# Mutating a nanobody against an Hpt domain-containing protein

The target is an Hpt domain-containing protein from Alphaproteobacteria.

Target sequence: MTNADEELQAKIKALQNTYKANLATRLDEIDAALENLRAAGGINGEKLNTLLALAHKLTGSAGTFGLAAISDIAGDLEALCSSHIDGGTDASEELERMTTLAADLRKAAETG

Starting nanobody, numbered sequentially along the chain: EVQLVESGGGLVQAGGSLRLSCVASGITVSKSQLAWYRQPPGNERDWVATIARRILKYADSVKGRFTVSRDNAKNTLYLQMNSLEPEDTATYYCWDRDNKIWGQGTLVTVSS

All structures and outcomes here are computed, with each mutation judged at a predicted interface rather than measured.

## Step 1: A52G

The binder's A52, in CDR2, rests against target A79. Replacing it with glycine is predicted to be beneficial, and the variant becomes the reference, the design on which further mutations are made. G52 only grazes A79, while binder Q33 now reaches it and hydrogen-bonds to target S82. Losing the methyl group probably lets the loop settle against the helix.

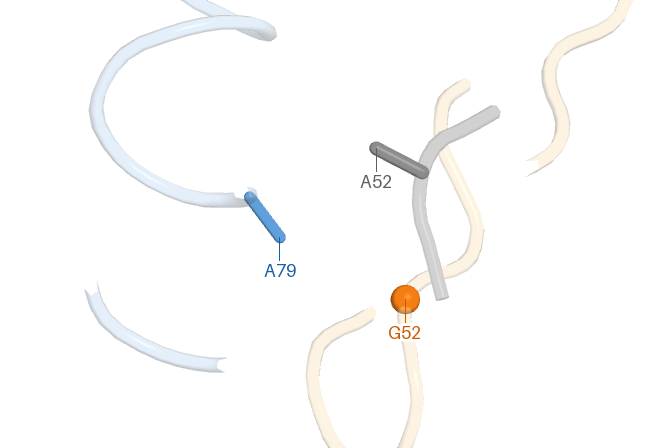
A52G beside target A79, with the old side chain in gray, the new one in orange and target residues in blue. Each close-up shows one of several predicted models, with close polar atoms joined by dashes; the description keeps to bonds found in a majority of the models.

## Step 2: R54E

In CDR2, R54 lies against target D72 and forms a salt bridge with D76. The charge-reversed variant is predicted to bind better and becomes the reference. Binder residues 53 to 55 now hydrogen-bond to D76 through their backbone, and binder K31 pairs with D72. The gain plausibly comes from this backbone arrangement more than from glutamate's charge.

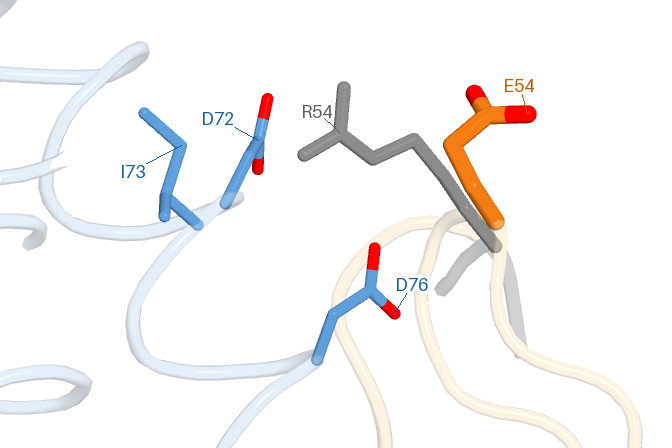
R54E with target D72, I73 and D76.

## Step 3: I55L/L56K/D98Y

Binder I55 touches target D76, A79 and L80, while L56 has no steady contact. In CDR3, D98 hydrogen-bonds to target H56 but sits near the like-charged E78.

Together the mutations are predicted to be beneficial, and all are kept. L55 extends to target R97, K56 still has no steady partner, and Y98 lies against H56 and hydrogen-bonds to E78. Better packing and relief of repulsion may both help, but their shares cannot be separated.

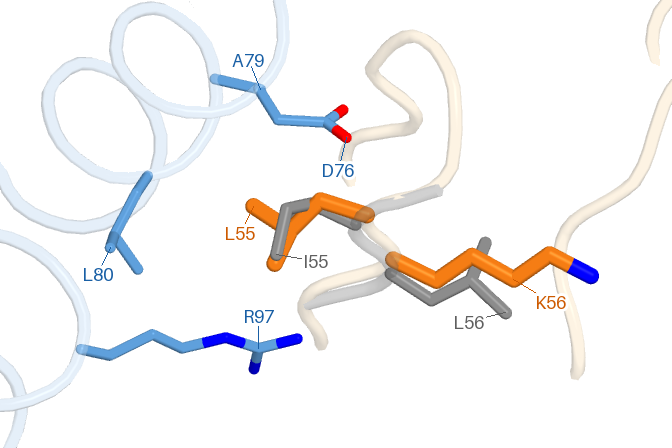
I55L and L56K with target D76, A79, L80 and R97.

## Step 4: R53H/E54H/Y98N

Binder R53, in CDR2, hydrogen-bonds to target S71 and pairs with D72. E54 holds D76 through its backbone, and Y98 touches H56 and E78.

This variant is predicted to bind far worse and is dropped. H53 trades the salt bridge for a hydrogen bond and loses S71, H54 keeps the backbone bond, and N98 no longer reaches E78. Shorter reach may contribute, though no mutation is isolated.

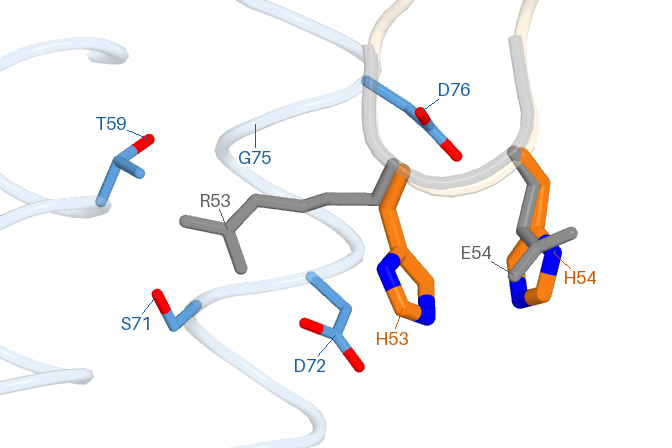
R53H and E54H near target S71, D72 and D76.

## Step 5: L55S

Binder L55 covers target D76, A79, L80 and R97. Serine here is predicted to be strongly deleterious, so leucine stays. The nanobody can no longer be placed reliably on the target, suggesting that this largely nonpolar patch needs a substantial hydrophobic side chain.

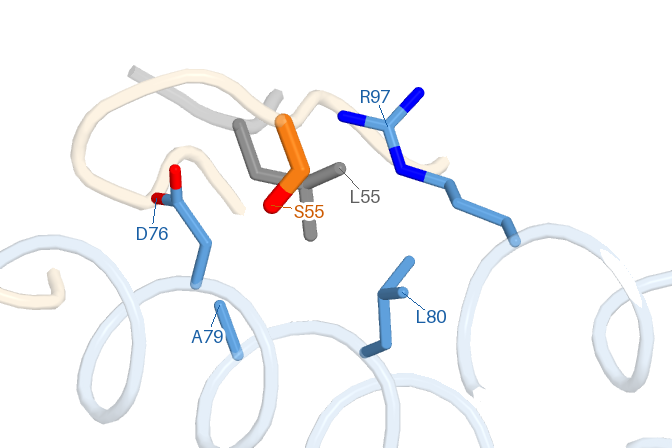
L55S with target D76, A79, L80 and R97.

## Step 6: Q33F/G52A/E54S

In CDR1, Q33 touches target A79 and hydrogen-bonds to S82. G52 skims G75, D76 and A79, and E54 bonds to D76 through its backbone.

Predicted binding is much worse, and the reference stands. No dependable complex emerges. Restoring alanine reverses step 1, and phenylalanine cannot supply glutamine's hydrogen bond, but the blame remains shared.

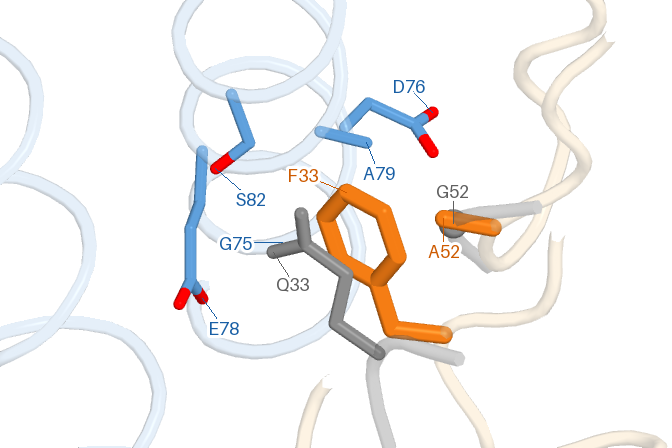
Q33F and G52A near target G75, E78, A79 and S82.

## Step 7: R53N

The side chain of binder R53 engages target S71 and D72. Asparagine is predicted to be neutral, and the reference keeps arginine. N53 loses the S71 hydrogen bond and the salt bridge, yet still touches D72 and bonds to D76 through its backbone. The salt bridge therefore seems dispensable.

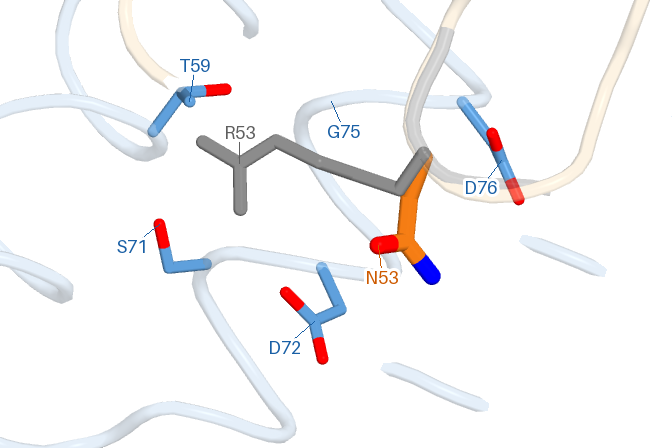
R53N with target S71, D72 and D76.

## Step 8: G52H/R53H

Binder G52 sits just off target G75, D76 and A79, next to R53 and its bonds to S71 and D72. The double mutant is predicted to bind worse and is set aside. Both histidines hydrogen-bond to D76, but binder L55 loses its backbone bond there and T50 leaves A79. The rings may displace a better arrangement of the loop.

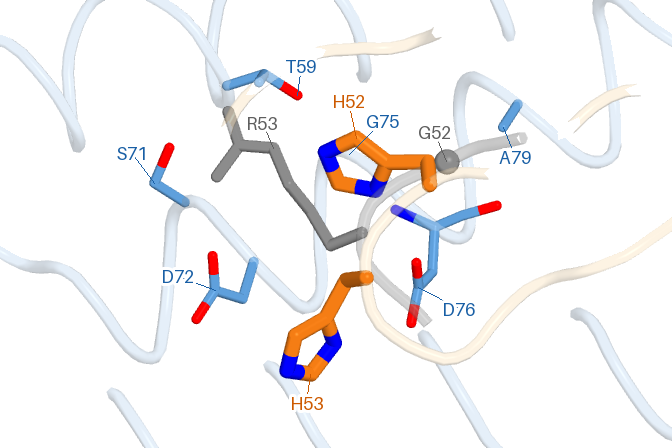
G52H and R53H near target D72, G75, D76 and A79.

## Step 9: G52V/E54R/L55V

Binder G52 skims the helix, E54 bonds to target D76, and L55 spans D76, A79, L80 and R97.

The combination is predicted to be strongly deleterious and is not kept. V52 presses against G75, E78 and A79, and R54 pairs with D72. However, residues 53 to 55 lose their backbone bonds to D76, and V55 falls short of L80 and R97. Bulk at 52 may pry the loop out of place.

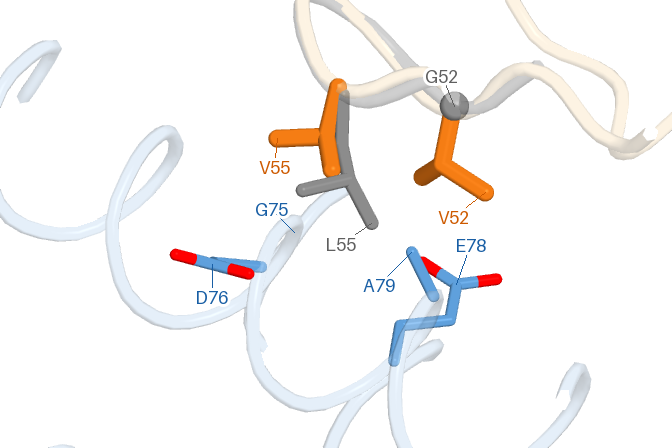
G52V and L55V near target G75, D76, E78 and A79, with the old binder laid onto the new pose.

## Step 10: T50Y/G52L/Y98W

In CDR2, T50 and G52 both border target A79, while Y98 meets H56 and E78. The variant is predicted to bind much worse, leaving the reference unchanged. Its placement is too uncertain to read contacts from. Every mutation adds bulk, so crowding is a reasonable guess.

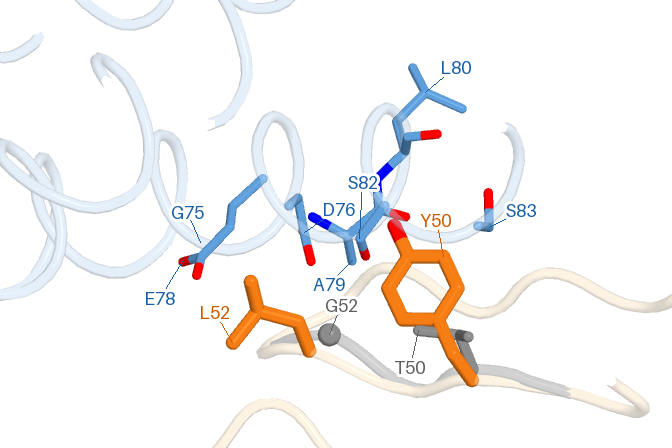
T50Y and G52L near target G75, A79 and S83, with the variant laid onto the reference pose.

## Step 11: R97F

The binder's R97, in CDR3, touches target S82 and forms a salt bridge with D86. Phenylalanine is predicted to be highly deleterious and is rejected. The model finds no convincing way to dock the variant. A nonpolar ring cannot partner the carboxylate, so this salt bridge may be an anchor.

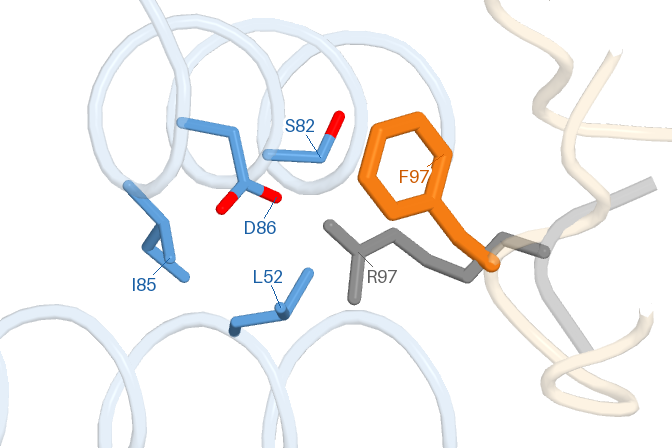
Binder R97F with target L52, S82, I85 and D86.

## Step 12: R53L/R97F/Y98T

Binder R53 and R97 pair with target D72 and D86 respectively, and Y98 hydrogen-bonds to E78. This design is predicted to bind far worse and is discarded. Its docking is unresolved. R97F does the same alone, so little can be learned about the other mutations.

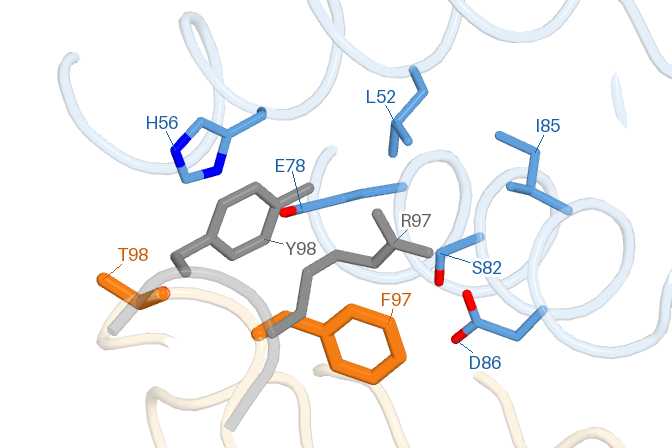
Binder R97F and Y98T near target H56, E78 and D86, with the variant laid onto the reference pose.

## Step 13: T50Y/G52V/R53N

Binder T50 and G52 flank target A79, and R53 engages S71 and D72. Predicted binding falls sharply, and the reference stays. The complex has no well-defined geometry. Since R53N alone is neutral, suspicion falls on the added bulk at 50, 52 or both.

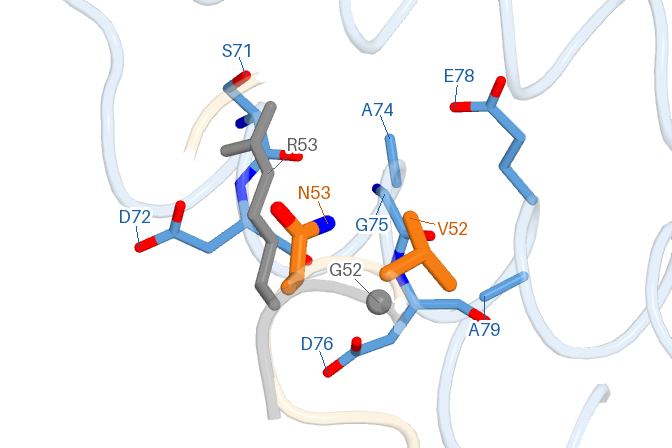
G52V and R53N near target D72, G75 and A79, with the variant laid onto the reference pose.

## Step 14: E54K/W95N

Binder E54 contacts target D76 through its backbone, and W95, in CDR3, has no steady partner on the target.

The pair is predicted to bind better and forms the new reference. K54 keeps the backbone bond, and N95 makes no lasting contact. Elsewhere, binder Q33 gains G75 while releasing S82, and R53 bonds to the backbone of S71. Lysine may suit the acidic surroundings, but glutamate also improved on arginine, so charge is no simple explanation. The contacts do not show which mutation helps.

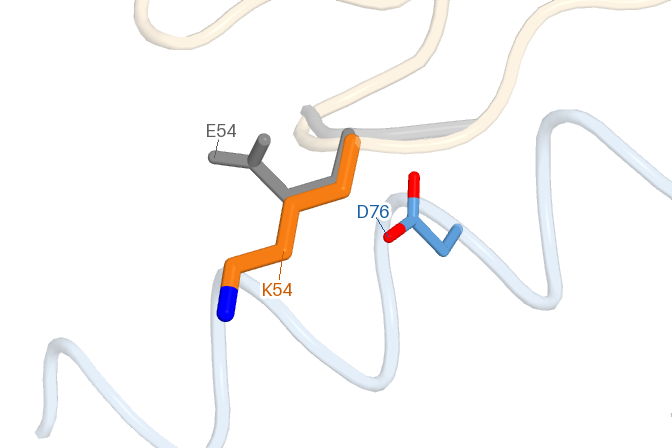
E54K beside target D76.

## Step 15: Q33R/L55V

Binder Q33 now touches target G75 and A79 and hydrogen-bonds to E78, while L55 reaches as far as target R97.

These mutations are predicted to be deleterious and are not carried forward. R33 forms a salt bridge with E78 but leaves G75 and A79, V55 misses R97, and binder R53 releases S71. The new charge pair apparently does not repay the lost fit.

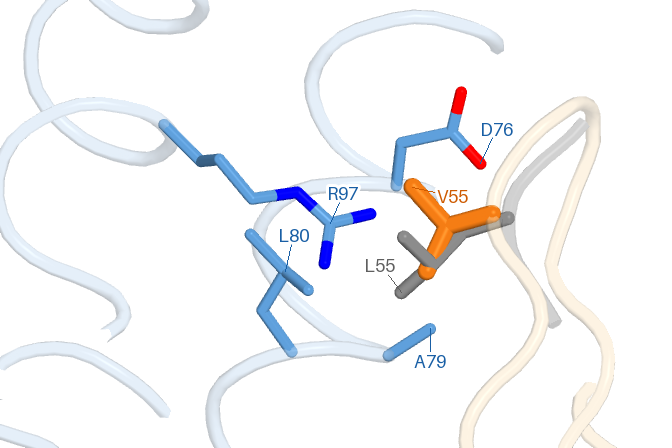
L55V with target D76, A79, L80 and R97.

## Step 16: Y98F

In this reference, binder Y98 lies against target H56, without a steady bond to E78. Without its hydroxyl, the design is predicted to bind worse, so tyrosine stays. F98 keeps H56 and adds L52, but binder Q33 loses its E78 hydrogen bond, and both Q33 and R53 leave G75. The hydroxyl may help indirectly, by favoring this polar neighborhood.

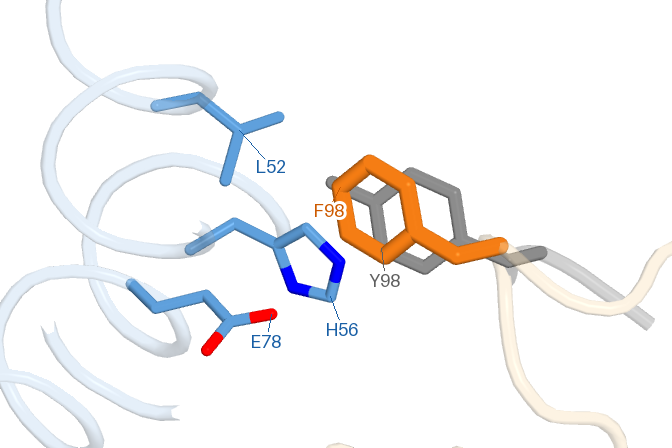
Y98F with target L52, H56 and E78.

## Step 17: R53V

Binder R53 bonds to target S71, pairs with D72 and rests on G75. Valine is predicted to be strongly deleterious and is not adopted. V53 retains only its D72 contact and the backbone bond to D76, and binder Q33 loses E78. Asparagine keeps the same contacts in step 7 at no cost, so valine's branched shape or lack of polarity may be the problem.

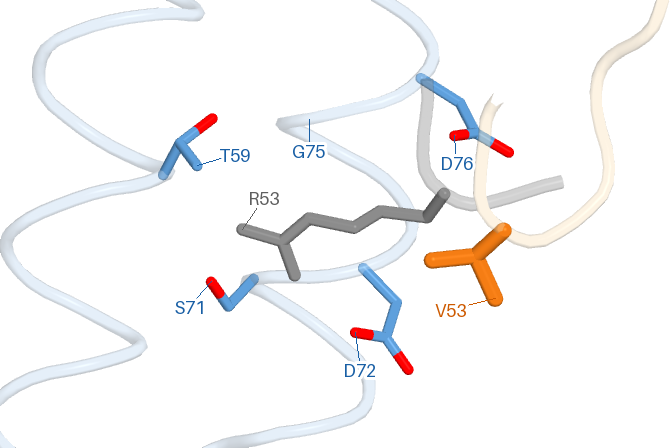
R53V with target S71, D72, G75 and D76.

## Step 18: L55Y

Binder L55 fills the patch formed by target D76, A79, L80 and R97. The tyrosine variant is predicted to bind much worse, and leucine is retained. Y55 keeps those contacts and adds a hydrogen bond to S83, but binder Q33 loses A79 and its bond to E78. The larger ring probably shifts the binder's seating.

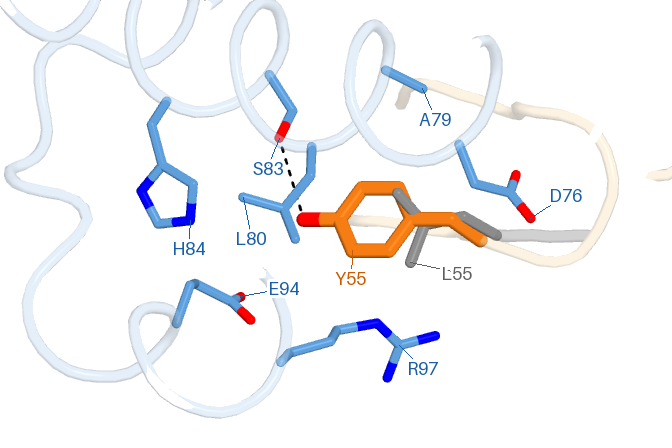
L55Y with target A79, L80, S83 and R97.

## Step 19: G52S

Binder G52 makes only glancing contact with target D76 and A79. Serine is predicted to be highly deleterious, so glycine remains. S52 hydrogen-bonds to D76, but binder Q33 swings from G75 and E78 toward S82. Even a small side chain appears to disturb the close fit.

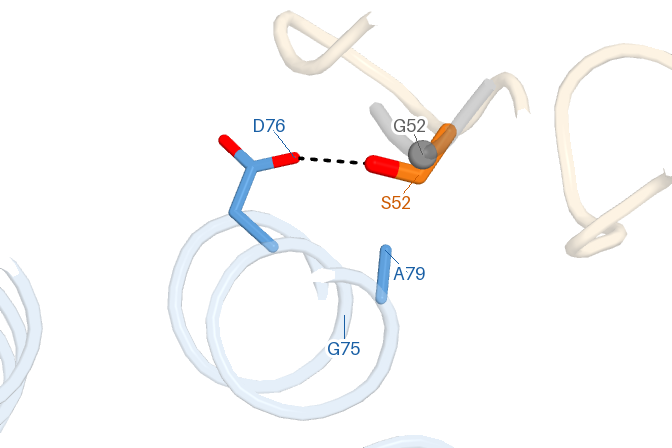
G52S with target G75, D76 and A79.

## The final design

The best design is the reference from step 14, carrying A52G/R54K/I55L/L56K/W95N/D98Y relative to the start. It is predicted to bind far better than the starting nanobody, with a confidently modelled interface.

Final sequence: EVQLVESGGGLVQAGGSLRLSCVASGITVSKSQLAWYRQPPGNERDWVATIGRKLKKYADSVKGRFTVSRDNAKNTLYLQMNSLEPEDTATYYCNDRYNKIWGQGTLVTVSS

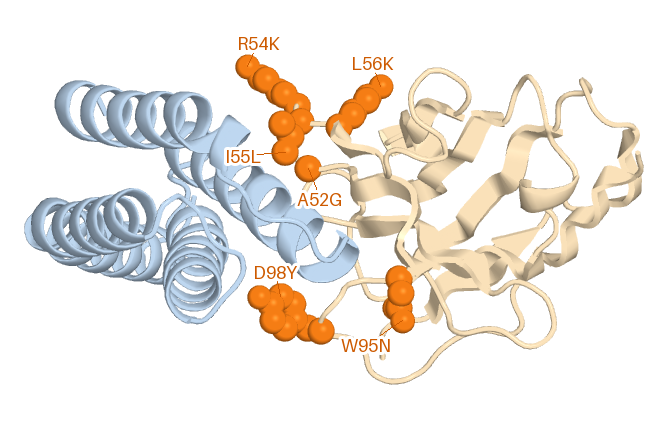
The final complex, with the target in pale blue, the binder in pale orange and side chains that differ from the start as orange spheres.

## What this target wants from a binder

The predictions favor a CDR2 lying close against the target helix around D76 and A79. That means glycine at binder position 52, backbone hydrogen bonds from 53 to 55 to target D76, and a medium-sized hydrophobic leucine at 55. Position 53 appears to prefer a polar residue such as arginine or asparagine, while 54 can carry either charge.

Around this core, the predictions favor binder R97 paired with target D86, tyrosine at 98 against H56, and glutamine at 33 beside G75, E78 and A79. Binder Y37 and W47 also meet target D86, and K57 pairs with E94, though no step tests them.

The predictions disfavor any side chain tried at 52, serine or tyrosine at 55, valine at 53, and phenylalanine at 97 or 98. Bulk at 50 is suspect but appears only in combinations. An added hydrogen bond or salt bridge is not expected to help when it unsettles the surrounding fit.